The target is a KEOPS complex subunit from Nitrososphaerota.

Target sequence: MGLSFEGEPIRAVLEITYDSEEEARLVASALSPDNLPLPDGLRLSMYAEERKLVLEVECRRSVHSLLNTLDDVLSMASLINKVISEVKAKINK

Starting nanobody, numbered sequentially along the chain: QVQLQESGGGLVQAGGSLRLSCAASGGTISDYAMGWFRQAPGKEREFVAASGRYLGFTYYADSVRGRFTISRDNAKNTVYLEMNSLKPEDTAVYYCAALGLFFLDYDEPESYDFWGQGTQVTVSS

The predicted pose of the binder on its target:
């Protein structure tokens, strides 16, 4: 990959709204950039604001790399959401 | 482990069309980034197209952009490669591949863990 160019970074912001502040904080903690094996040239910032998970991405790699990263993060968030839903269902039965 | 089986290859005249299918079993394609690769005799495997697992982005090699289309049918657990305006240089064995790990490049064959056996496409001039 020819990713050595020092061009302007591509930036993206994504917001996901959850049913509760607790859920947004849980997902933000699980997806912390410290827990993700990000390639060089990608930076993520994730935090919860009330019921929203805010994901900020700065990419000095290709646009495809940015899209792959967003795809992966959202896939992980979706899996976390399924686990949360399953746990709630078992507790509340 | 997901298992992949390609079909739909064959002999076609230049300018013609084919649709390849990649049926998956033992796993669900929505859990994977899916890719098509091809290999001509004496050459390395070459990226053709990929589809992301969550957002549905599609990616194409420059040599096939505008002529080939990757798509998914999650209900049939199948990935397709629709090939139009075929050229003799498209002649190759076409492979379907699945990528389950995160933060790998979708256009690199080394990223993919699961591969089908391939289907031959031959384009006559």
């Amino acid at each position: 990959m020819g990713l050595s160019f020092e061009g302007e970074p591509i930036r993206a912001v994504l917001e996901i709204t959850y049913d509760s502040e607790e859920e947004a904080r849980l997902v933000a903690s699980a997806l912390s950039p410290d827990n993700l094996p990000l390639p060089d040239g990608l930076r993520l910032s994730m935090y919860a604001e009330e019921r929203k998970l805010v994901l900020e991405v700065e990419c000095r790699r290709s646009v495809h790399s940015l899209l792959n990263t967003l795809d992966d993060v959202l896939s992980m968030a979706s899996l976390i959401n399924k686990v949360i839903s399953e746990v709630k269902a078992k507790i509340n039965k | 482990q997901v298992q992949l089986q390609e079909s739909g290859g064959g002999l076609v005249q230049a300018g013609g069309s084919l649709r390849l299918s990649c049926a998956a079993s033992g796993g669900t394609i929505s859990d994977y980034a899916m890719g098509w690769f091809r290999q001509a005799p004496g050459k390395e495997r070459e990226f053709v197209a990929a589809s992301g697992r969550y957002l549905g982005f599609t990616y194409y090699a420059d040599s096939v952009r505008g002529r080939f289309t990757i798509s998914r049918d999650n209900a049939k657990n199948t990935v397709y490669l629709e090939m139009n305006s075929l050229k003799p240089e498209d002649t190759a064995v076409y492979y379907c591949a699945a990528l389950g790990l995160f933060f790998l490049d979708y256009d690199e064959p080394e990223s993919y863990d699961f591969w089908g056996q391939g289907t031959q496409v031959t384009v006559s001039s």

All structures and effects described here came from computation, and none was measured in an experiment.

In silico, the F57→W design's affinity was on par with the starting nanobody's. The binder's F57, in CDR2, lay against L67 on a target helix. Tryptophan kept that contact and reached the target's D71, while the binder's Y106 lost its hydrogen bond to the same aspartate. The larger ring offered no clear advantage, and the starting design remained the incumbent.

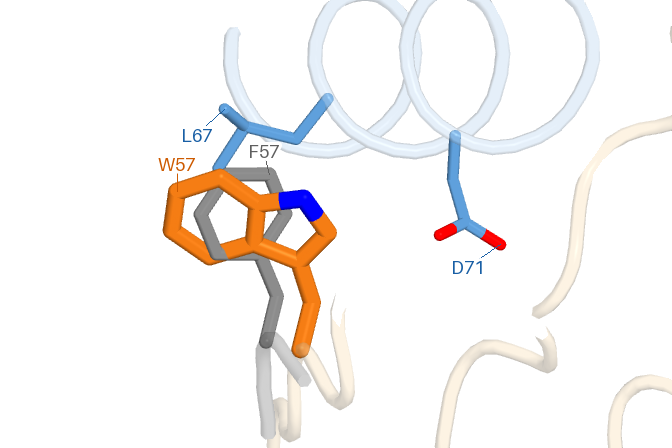
F57→W beside the target's L67 and D71, with the old side chain in gray, the new one in orange and target residues in blue. Each close-up shows one of several predicted models, with close polar atoms joined by dashes; only those that persist from model to model count as bonds in the text.

The binder was next changed by L104→I, with no net effect on predicted binding. Leucine at this CDR3 position only grazed the target's N68 and D72, and isoleucine did the same. The binder's Y106 again lost its bond to the target's D71. Rearranging a greasy side chain beside polar neighbors seemed to accomplish little, and leucine stayed.

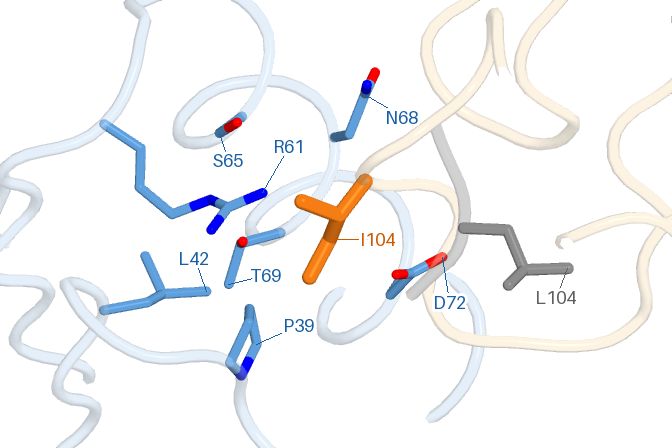
L104→I among target residues including S65, N68, T69 and D72.

With G52→I, modelled affinity was essentially preserved. Glycine in CDR2 had hardly reached the target's D71, whereas isoleucine packed against it. However, the binder's L55 lost contact with the target's L70, and its Y106 stopped hydrogen bonding to the target's D71 and D72. The gain and losses may have cancelled out, and the swap was not kept.

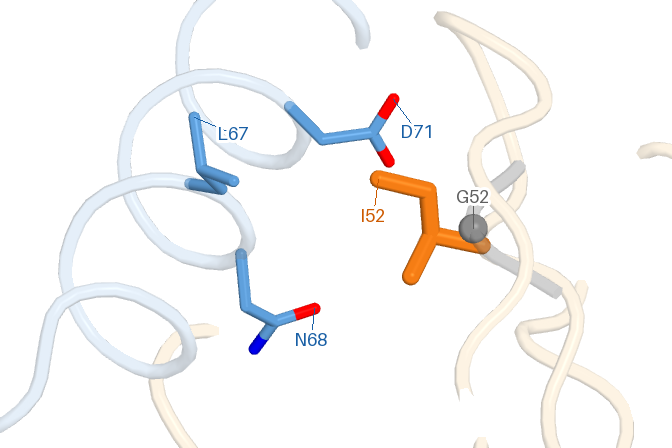
G52→I near the target's L67, N68 and D71.

The L104→G design's computed affinity improved over the incumbent's. Glycine itself only brushed the target's N68, but other binder residues shifted. Y59 now packed on that asparagine and hydrogen bonded to its backbone, and Y106 settled against the target's H64. Y106 gave up its bonds to the target's D71 and D72, and the binder's L55 left the target's L70. Removing a side chain may have let CDR3 sit more comfortably against the helix. This design became the incumbent.

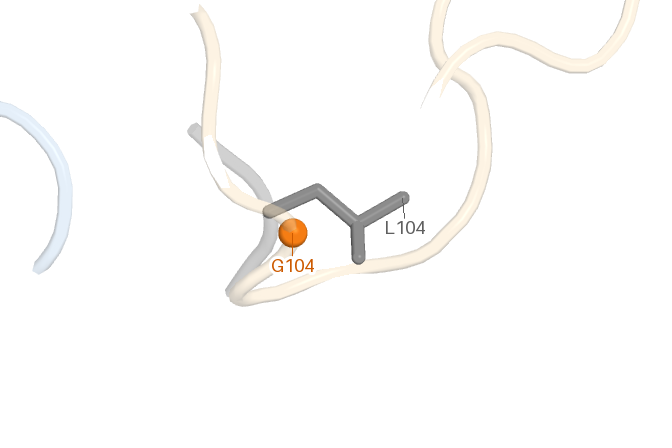
L104→G, with no target residue close enough to be drawn.

Y54→F/F57→I/Y106→K impaired predicted binding. In CDR2, phenylalanine at 54 kept the backbone hydrogen bond to the target's D71 and the packing on L74 and S75, but lost S78. Isoleucine at 57 touched the target's H64 as well as L67.

In CDR3, lysine at 106 traded the tyrosine's packing on the target's H64 and N68 for a hydrogen bond to N68 and a salt bridge with D72. The binder's R53 lost its own bridge to D72, so the new charge may simply have displaced an existing partner. No single swap could be blamed, and none was kept.

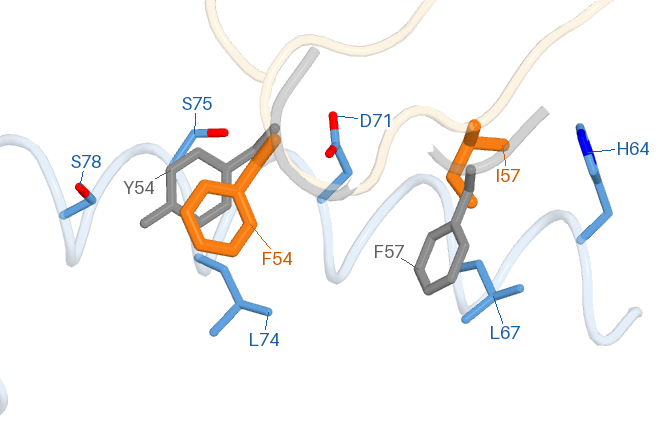
Y54→F and F57→I with the target's H64, L67, D71, L74, S75 and S78.

When Y54→N/D105→E/Y106→H was made, modelled affinity slipped. Asparagine at 54 held the backbone bond to the target's D71 and still touched S75, but no longer covered L74 or S78. Glutamate at 105 preserved the salt bridge with the target's R61, and histidine at 106 engaged N68 while losing H64. Elsewhere, the binder's F102 picked up the target's S75, and its Y59 lost the bond to the target's N68 backbone. Shrinking both tyrosines plausibly cost useful surface, though the swaps were not tested separately. The incumbent stood.

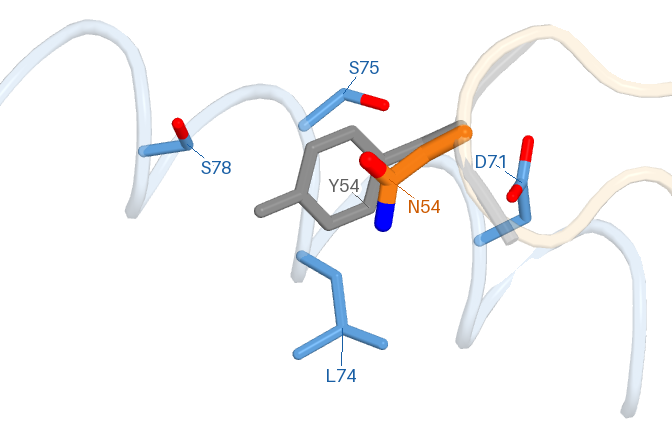
Y54→N beside the target's D71, L74, S75 and S78.

The D31→T design's predicted affinity was about level with the incumbent's. Neither aspartate nor threonine at this CDR1 position made steady contact with the target, which probably explained why removing the charge mattered so little. The swap was left behind.

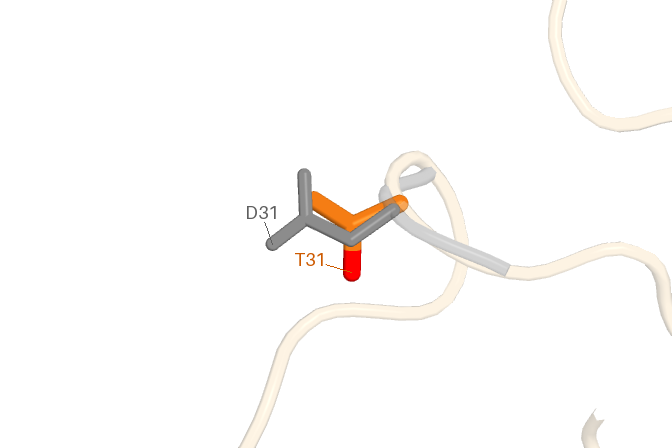
D31→T, with no target residue within drawing range.

The binder was then changed by G52→L/L99→R/F102→T, and predicted binding was enhanced. Leucine at 52 packed on the target's N68 and D71, where glycine had offered almost nothing. In CDR3, L99 had made no steady contact, but arginine hydrogen bonded to the target's N68 and formed a salt bridge with D72. A long, positive side chain was a natural match for this acidic stretch of helix. Threonine at 102 largely gave up the phenylalanine's packing on the target's D72 and M76.

Other binder residues adjusted. Y59 moved its backbone-directed hydrogen bond from the target's N68 to H64, L101 gained the target's S75, and F103 reached the target's L44 while losing its backbone bond to D72. The gain belonged to the swaps as a set, and all three entered the new incumbent.

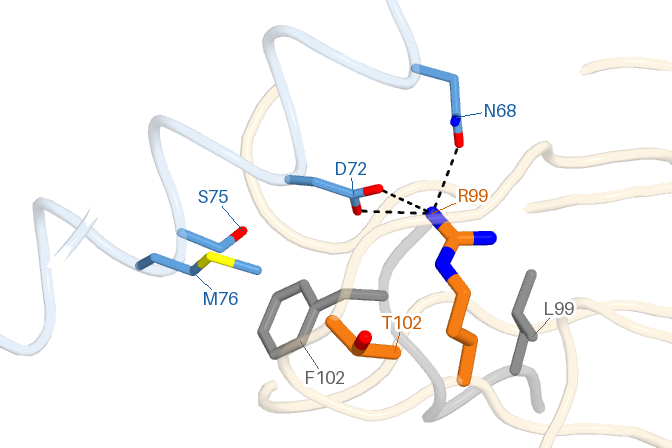
F102→T and L99→R with the target's N68, D72, S75 and M76.

With A33→T, computed affinity climbed. Alanine at this CDR1 position had no steady contact, and threonine only skimmed the target's D71 and D72. A small polar group could suit the edge of an acidic patch, but such light contact did not really explain the gain. The swap was carried forward into the incumbent.

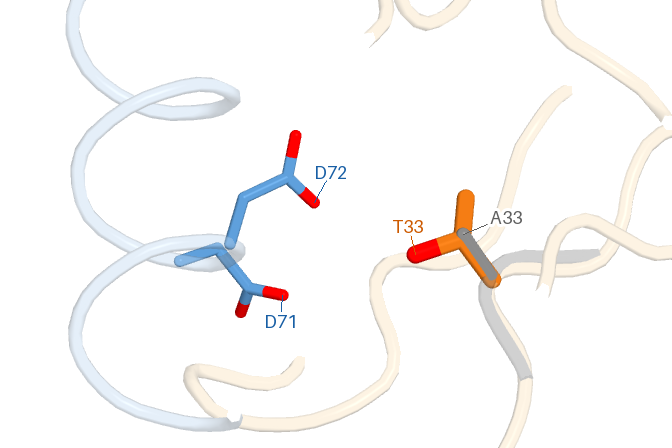
A33→T near the target's D71 and D72.

In silico, the L55→R design's affinity fell far below the incumbent's. The binder's L55, in CDR2, had packed on the target's D71 and L74 and bonded to D71 through its backbone. The arginine variant could not be placed reliably on the target, so its contacts were unknown. Presumably the spot beside the target's L74 needed a nonpolar partner, even with an aspartate close by. Leucine was retained.

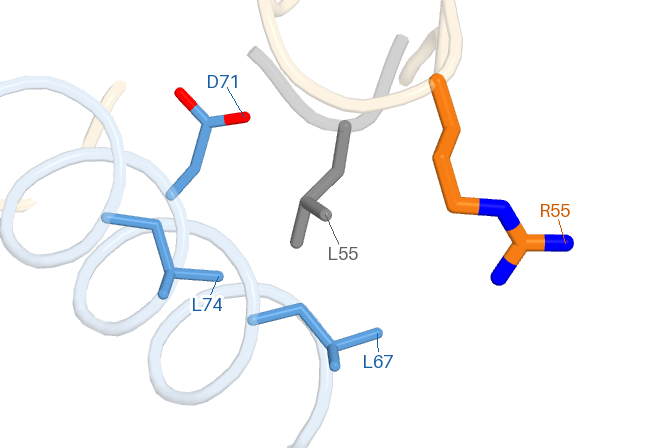
L55→R laid onto the earlier design's pose, with the target's L67, D71 and L74.

L52→F weakened predicted binding. Phenylalanine kept the leucine's contacts with the target's N68 and D71 and added L67, but the rest of the interface loosened. The binder's Y59, L101 and F103 lost their respective contacts with the target's H64 backbone, M76 and L44. The ring may have been bulky enough to nudge the binder out of position, so the incumbent kept its leucine.

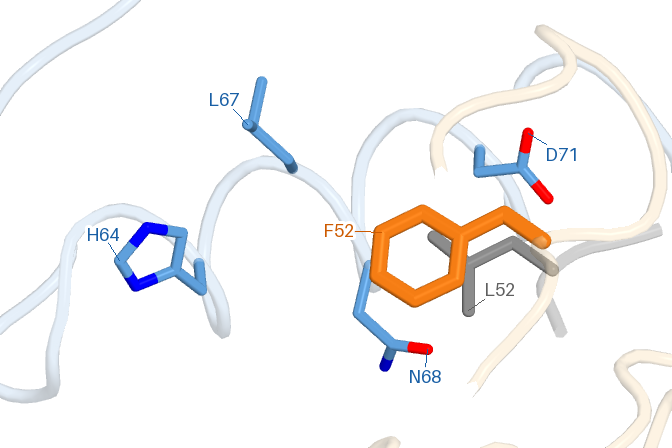
L52→F among the target's H64, L67, N68 and D71.

When D113→G was made, modelled affinity held roughly steady. This residue lay late in CDR3 and had no lasting contact with the target as either aspartate or glycine. Neither its charge nor its side chain appeared important, and the incumbent was unchanged.

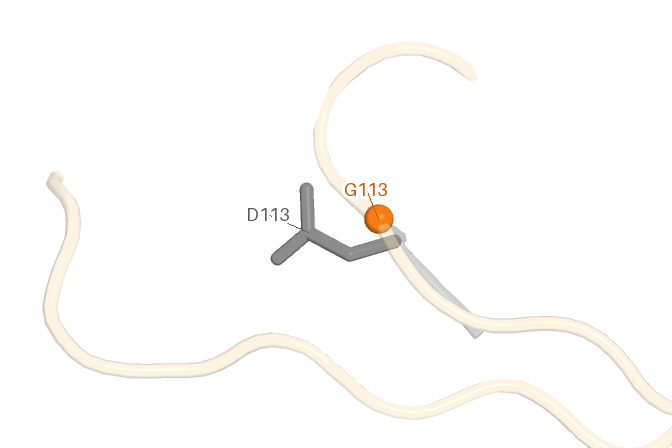
D113→G, with no target residue near enough to appear.

The D31→T/Y54→L/D113→G design's computed affinity declined relative to the incumbent's. Binder positions 31 and 113 remained out of contact. Leucine at 54 kept the backbone bond to the target's D71 and the packing on L74, but lost S75 and S78. The binder's R53 gained a salt bridge with the target's D71, while its L55, L101 and G104 lost their holds on the target's L74, L79 and D72, respectively.

Because the other two swaps had each been neutral alone, D31→T on an earlier incumbent, losing the tyrosine was the likeliest cause. Its long ring and hydroxyl seemed better suited to spanning the leucine and serines along the target helix. The design was set aside.

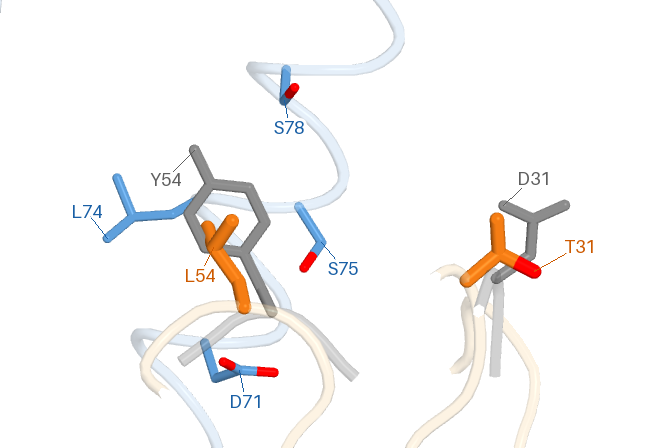
Y54→L and D31→T, with the target's D71, L74, S75 and S78.

Changing the binder by D105→L had no net effect on predicted binding. The CDR3 aspartate had formed a salt bridge with the target's R61 and a hydrogen bond with S65. Leucine instead packed on R61 and P39 in the target's loops, and the binder's E108 also lost its bridge to R61. Either the new packing compensated or those charge pairs contributed little. Aspartate stayed.

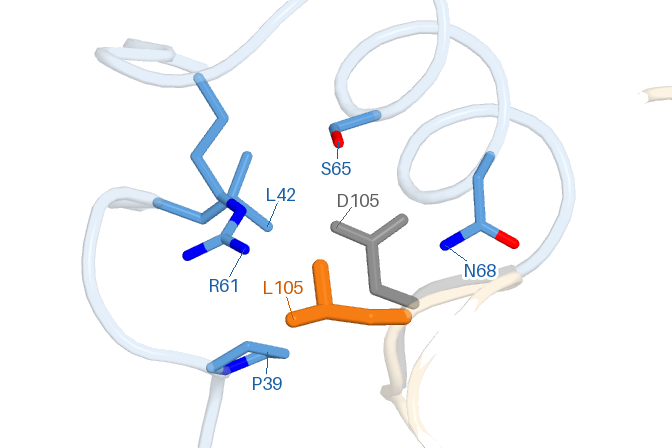
D105→L among target residues including P39, R61 and S65.

With G104→L, modelled affinity dropped sharply. In the incumbent, the glycine's backbone hydrogen bonded to the target's N68 and D72, and restoring leucine left only the bond to N68. The binder's L101, F103 and E108 also lost the target's L79, L44 and R61, respectively. The starting design had accommodated leucine here, but the loop now seemed to depend on a close approach that glycine allowed. The result agreed with the earlier swap in the opposite direction, and glycine remained.

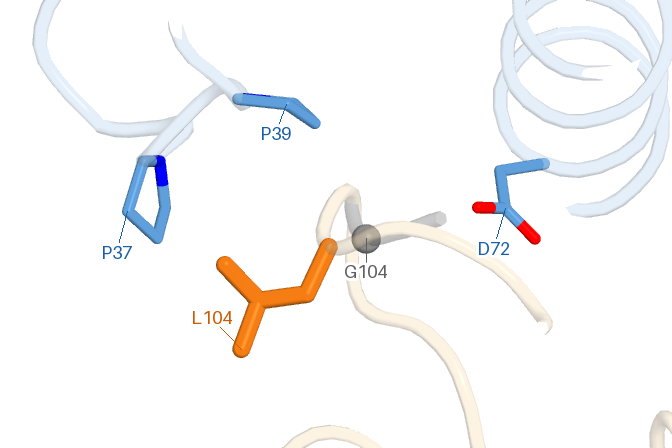
G104→L beside the target's P37, P39 and D72.

The R99→G design's predicted affinity was far lower than the incumbent's. The arginine's hydrogen bond to the target's N68 and salt bridge with D72 both disappeared. The binder's T102 and L101 took up contacts with those residues, but its Y59, L101 and F103 lost the target's H64 backbone, L79 and L44, respectively. This single swap supported R99 as an anchor, although glycine might also have made the loop floppier. The incumbent kept its arginine.

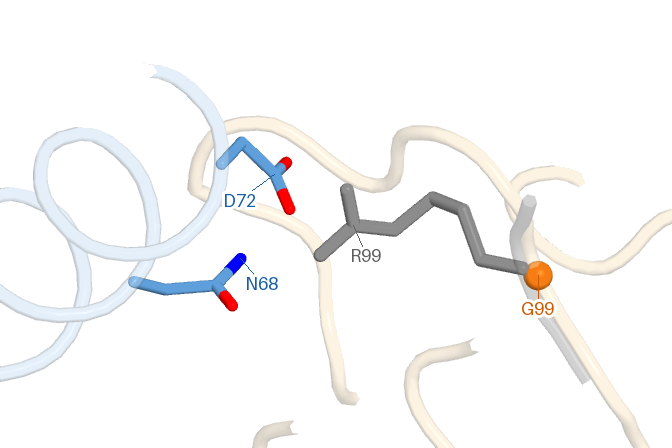
R99→G with the target's N68 and D72.

The binder was changed by L55→Q/F57→L/G104→D, and predicted binding was severely impaired. No trustworthy pose emerged, so only the former contacts offered clues. Glutamine put a polar group where leucine had met the target's L74, and leucine at 57 replaced the ring that had rested on the target's L67. Aspartate at 104 added bulk and negative charge near the target's D72. Other single swaps at 55 and 104 had already fared badly, making both positions suspects, but their shares could not be separated. Nothing was carried forward.

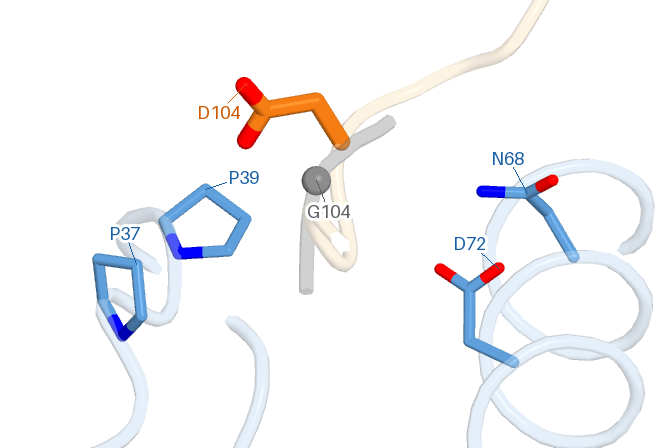
G104→D near the target's P37, P39, N68 and D72.

When F57→S/Y59→D/F103→N was made, computed affinity fell steeply. Serine at 57 scarcely reached the target's L67, and aspartate at 59 hydrogen bonded to the target's H64 without the tyrosine's packing. The binder's F103 had nestled among the target's L36, L38, L44, D72, V73 and M76, a mostly hydrophobic pocket, whereas asparagine touched only P37. The binder's L52, L101 and G104 also lost contacts with the target's N68, L79 and D72, respectively. Emptying the pocket probably hurt, but three aromatic rings had gone at once. The incumbent stayed.

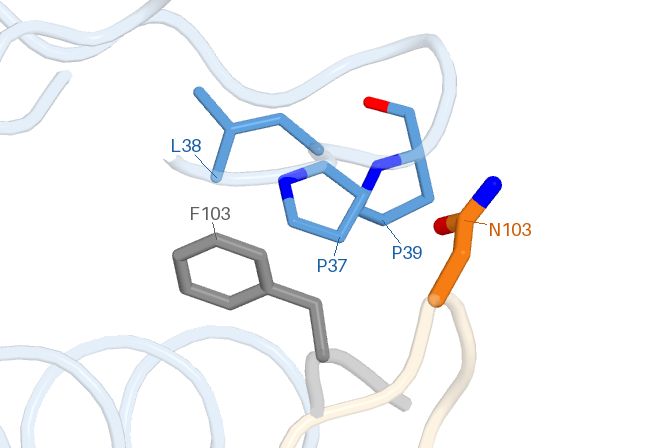
F103→N with the old binder laid onto the new pose, beside the target's P37, L38 and P39.

The best design overall carried A33→T/G52→L/L99→R/F102→T/L104→G. Its predicted binding was far better than the starting nanobody's, and its modelled interface was moderately confident.

Final sequence: QVQLQESGGGLVQAGGSLRLSCAASGGTISDYTMGWFRQAPGKEREFVAASLRYLGFTYYADSVRGRFTISRDNAKNTVYLEMNSLKPEDTAVYYCAARGLTFGDYDEPESYDFWGQGTQVTVSS

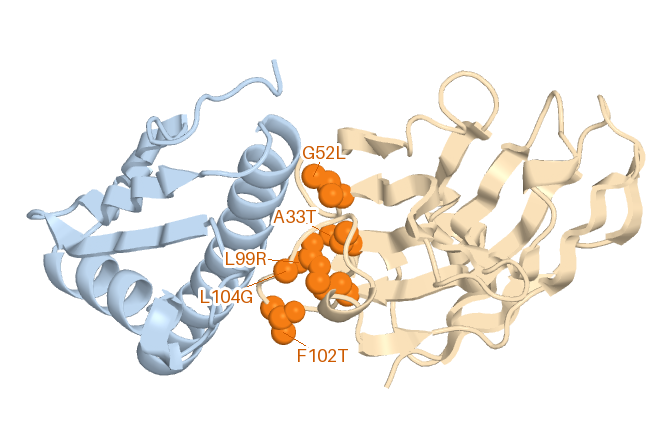
The whole final complex, with the target in pale blue, the binder in pale orange and side chains that differ from the start as orange spheres.

For this target, the predictions favored a binder that met the polar N68, D71 and D72 on the helix while covering the hydrophobic surface around them. In CDR3, that meant arginine at 99 for the target's N68 and D72, and glycine at 104 so the backbone could bond to the same pair. The binder's F103 filled the hydrophobic pocket, with L101 alongside on the target's M76 and L79, although neither was tested alone.

In CDR2, the predictions favored a medium aliphatic side chain at 52, tyrosine at 54 and leucine at 55, with R53 pairing with the target's D72. The binder's aromatic residues at 57, 59 and 106 covered the helix from the target's H64 to N68, and threonine was preferred to alanine at 33 in CDR1. Binder positions 31, 105 and 113 tolerated the swaps tried. The changes to avoid were a side chain at 104, a bulky ring at 52, a charged or polar residue at 55, removal of the arginine at 99, and wholesale replacement of the aromatic contacts with small polar groups.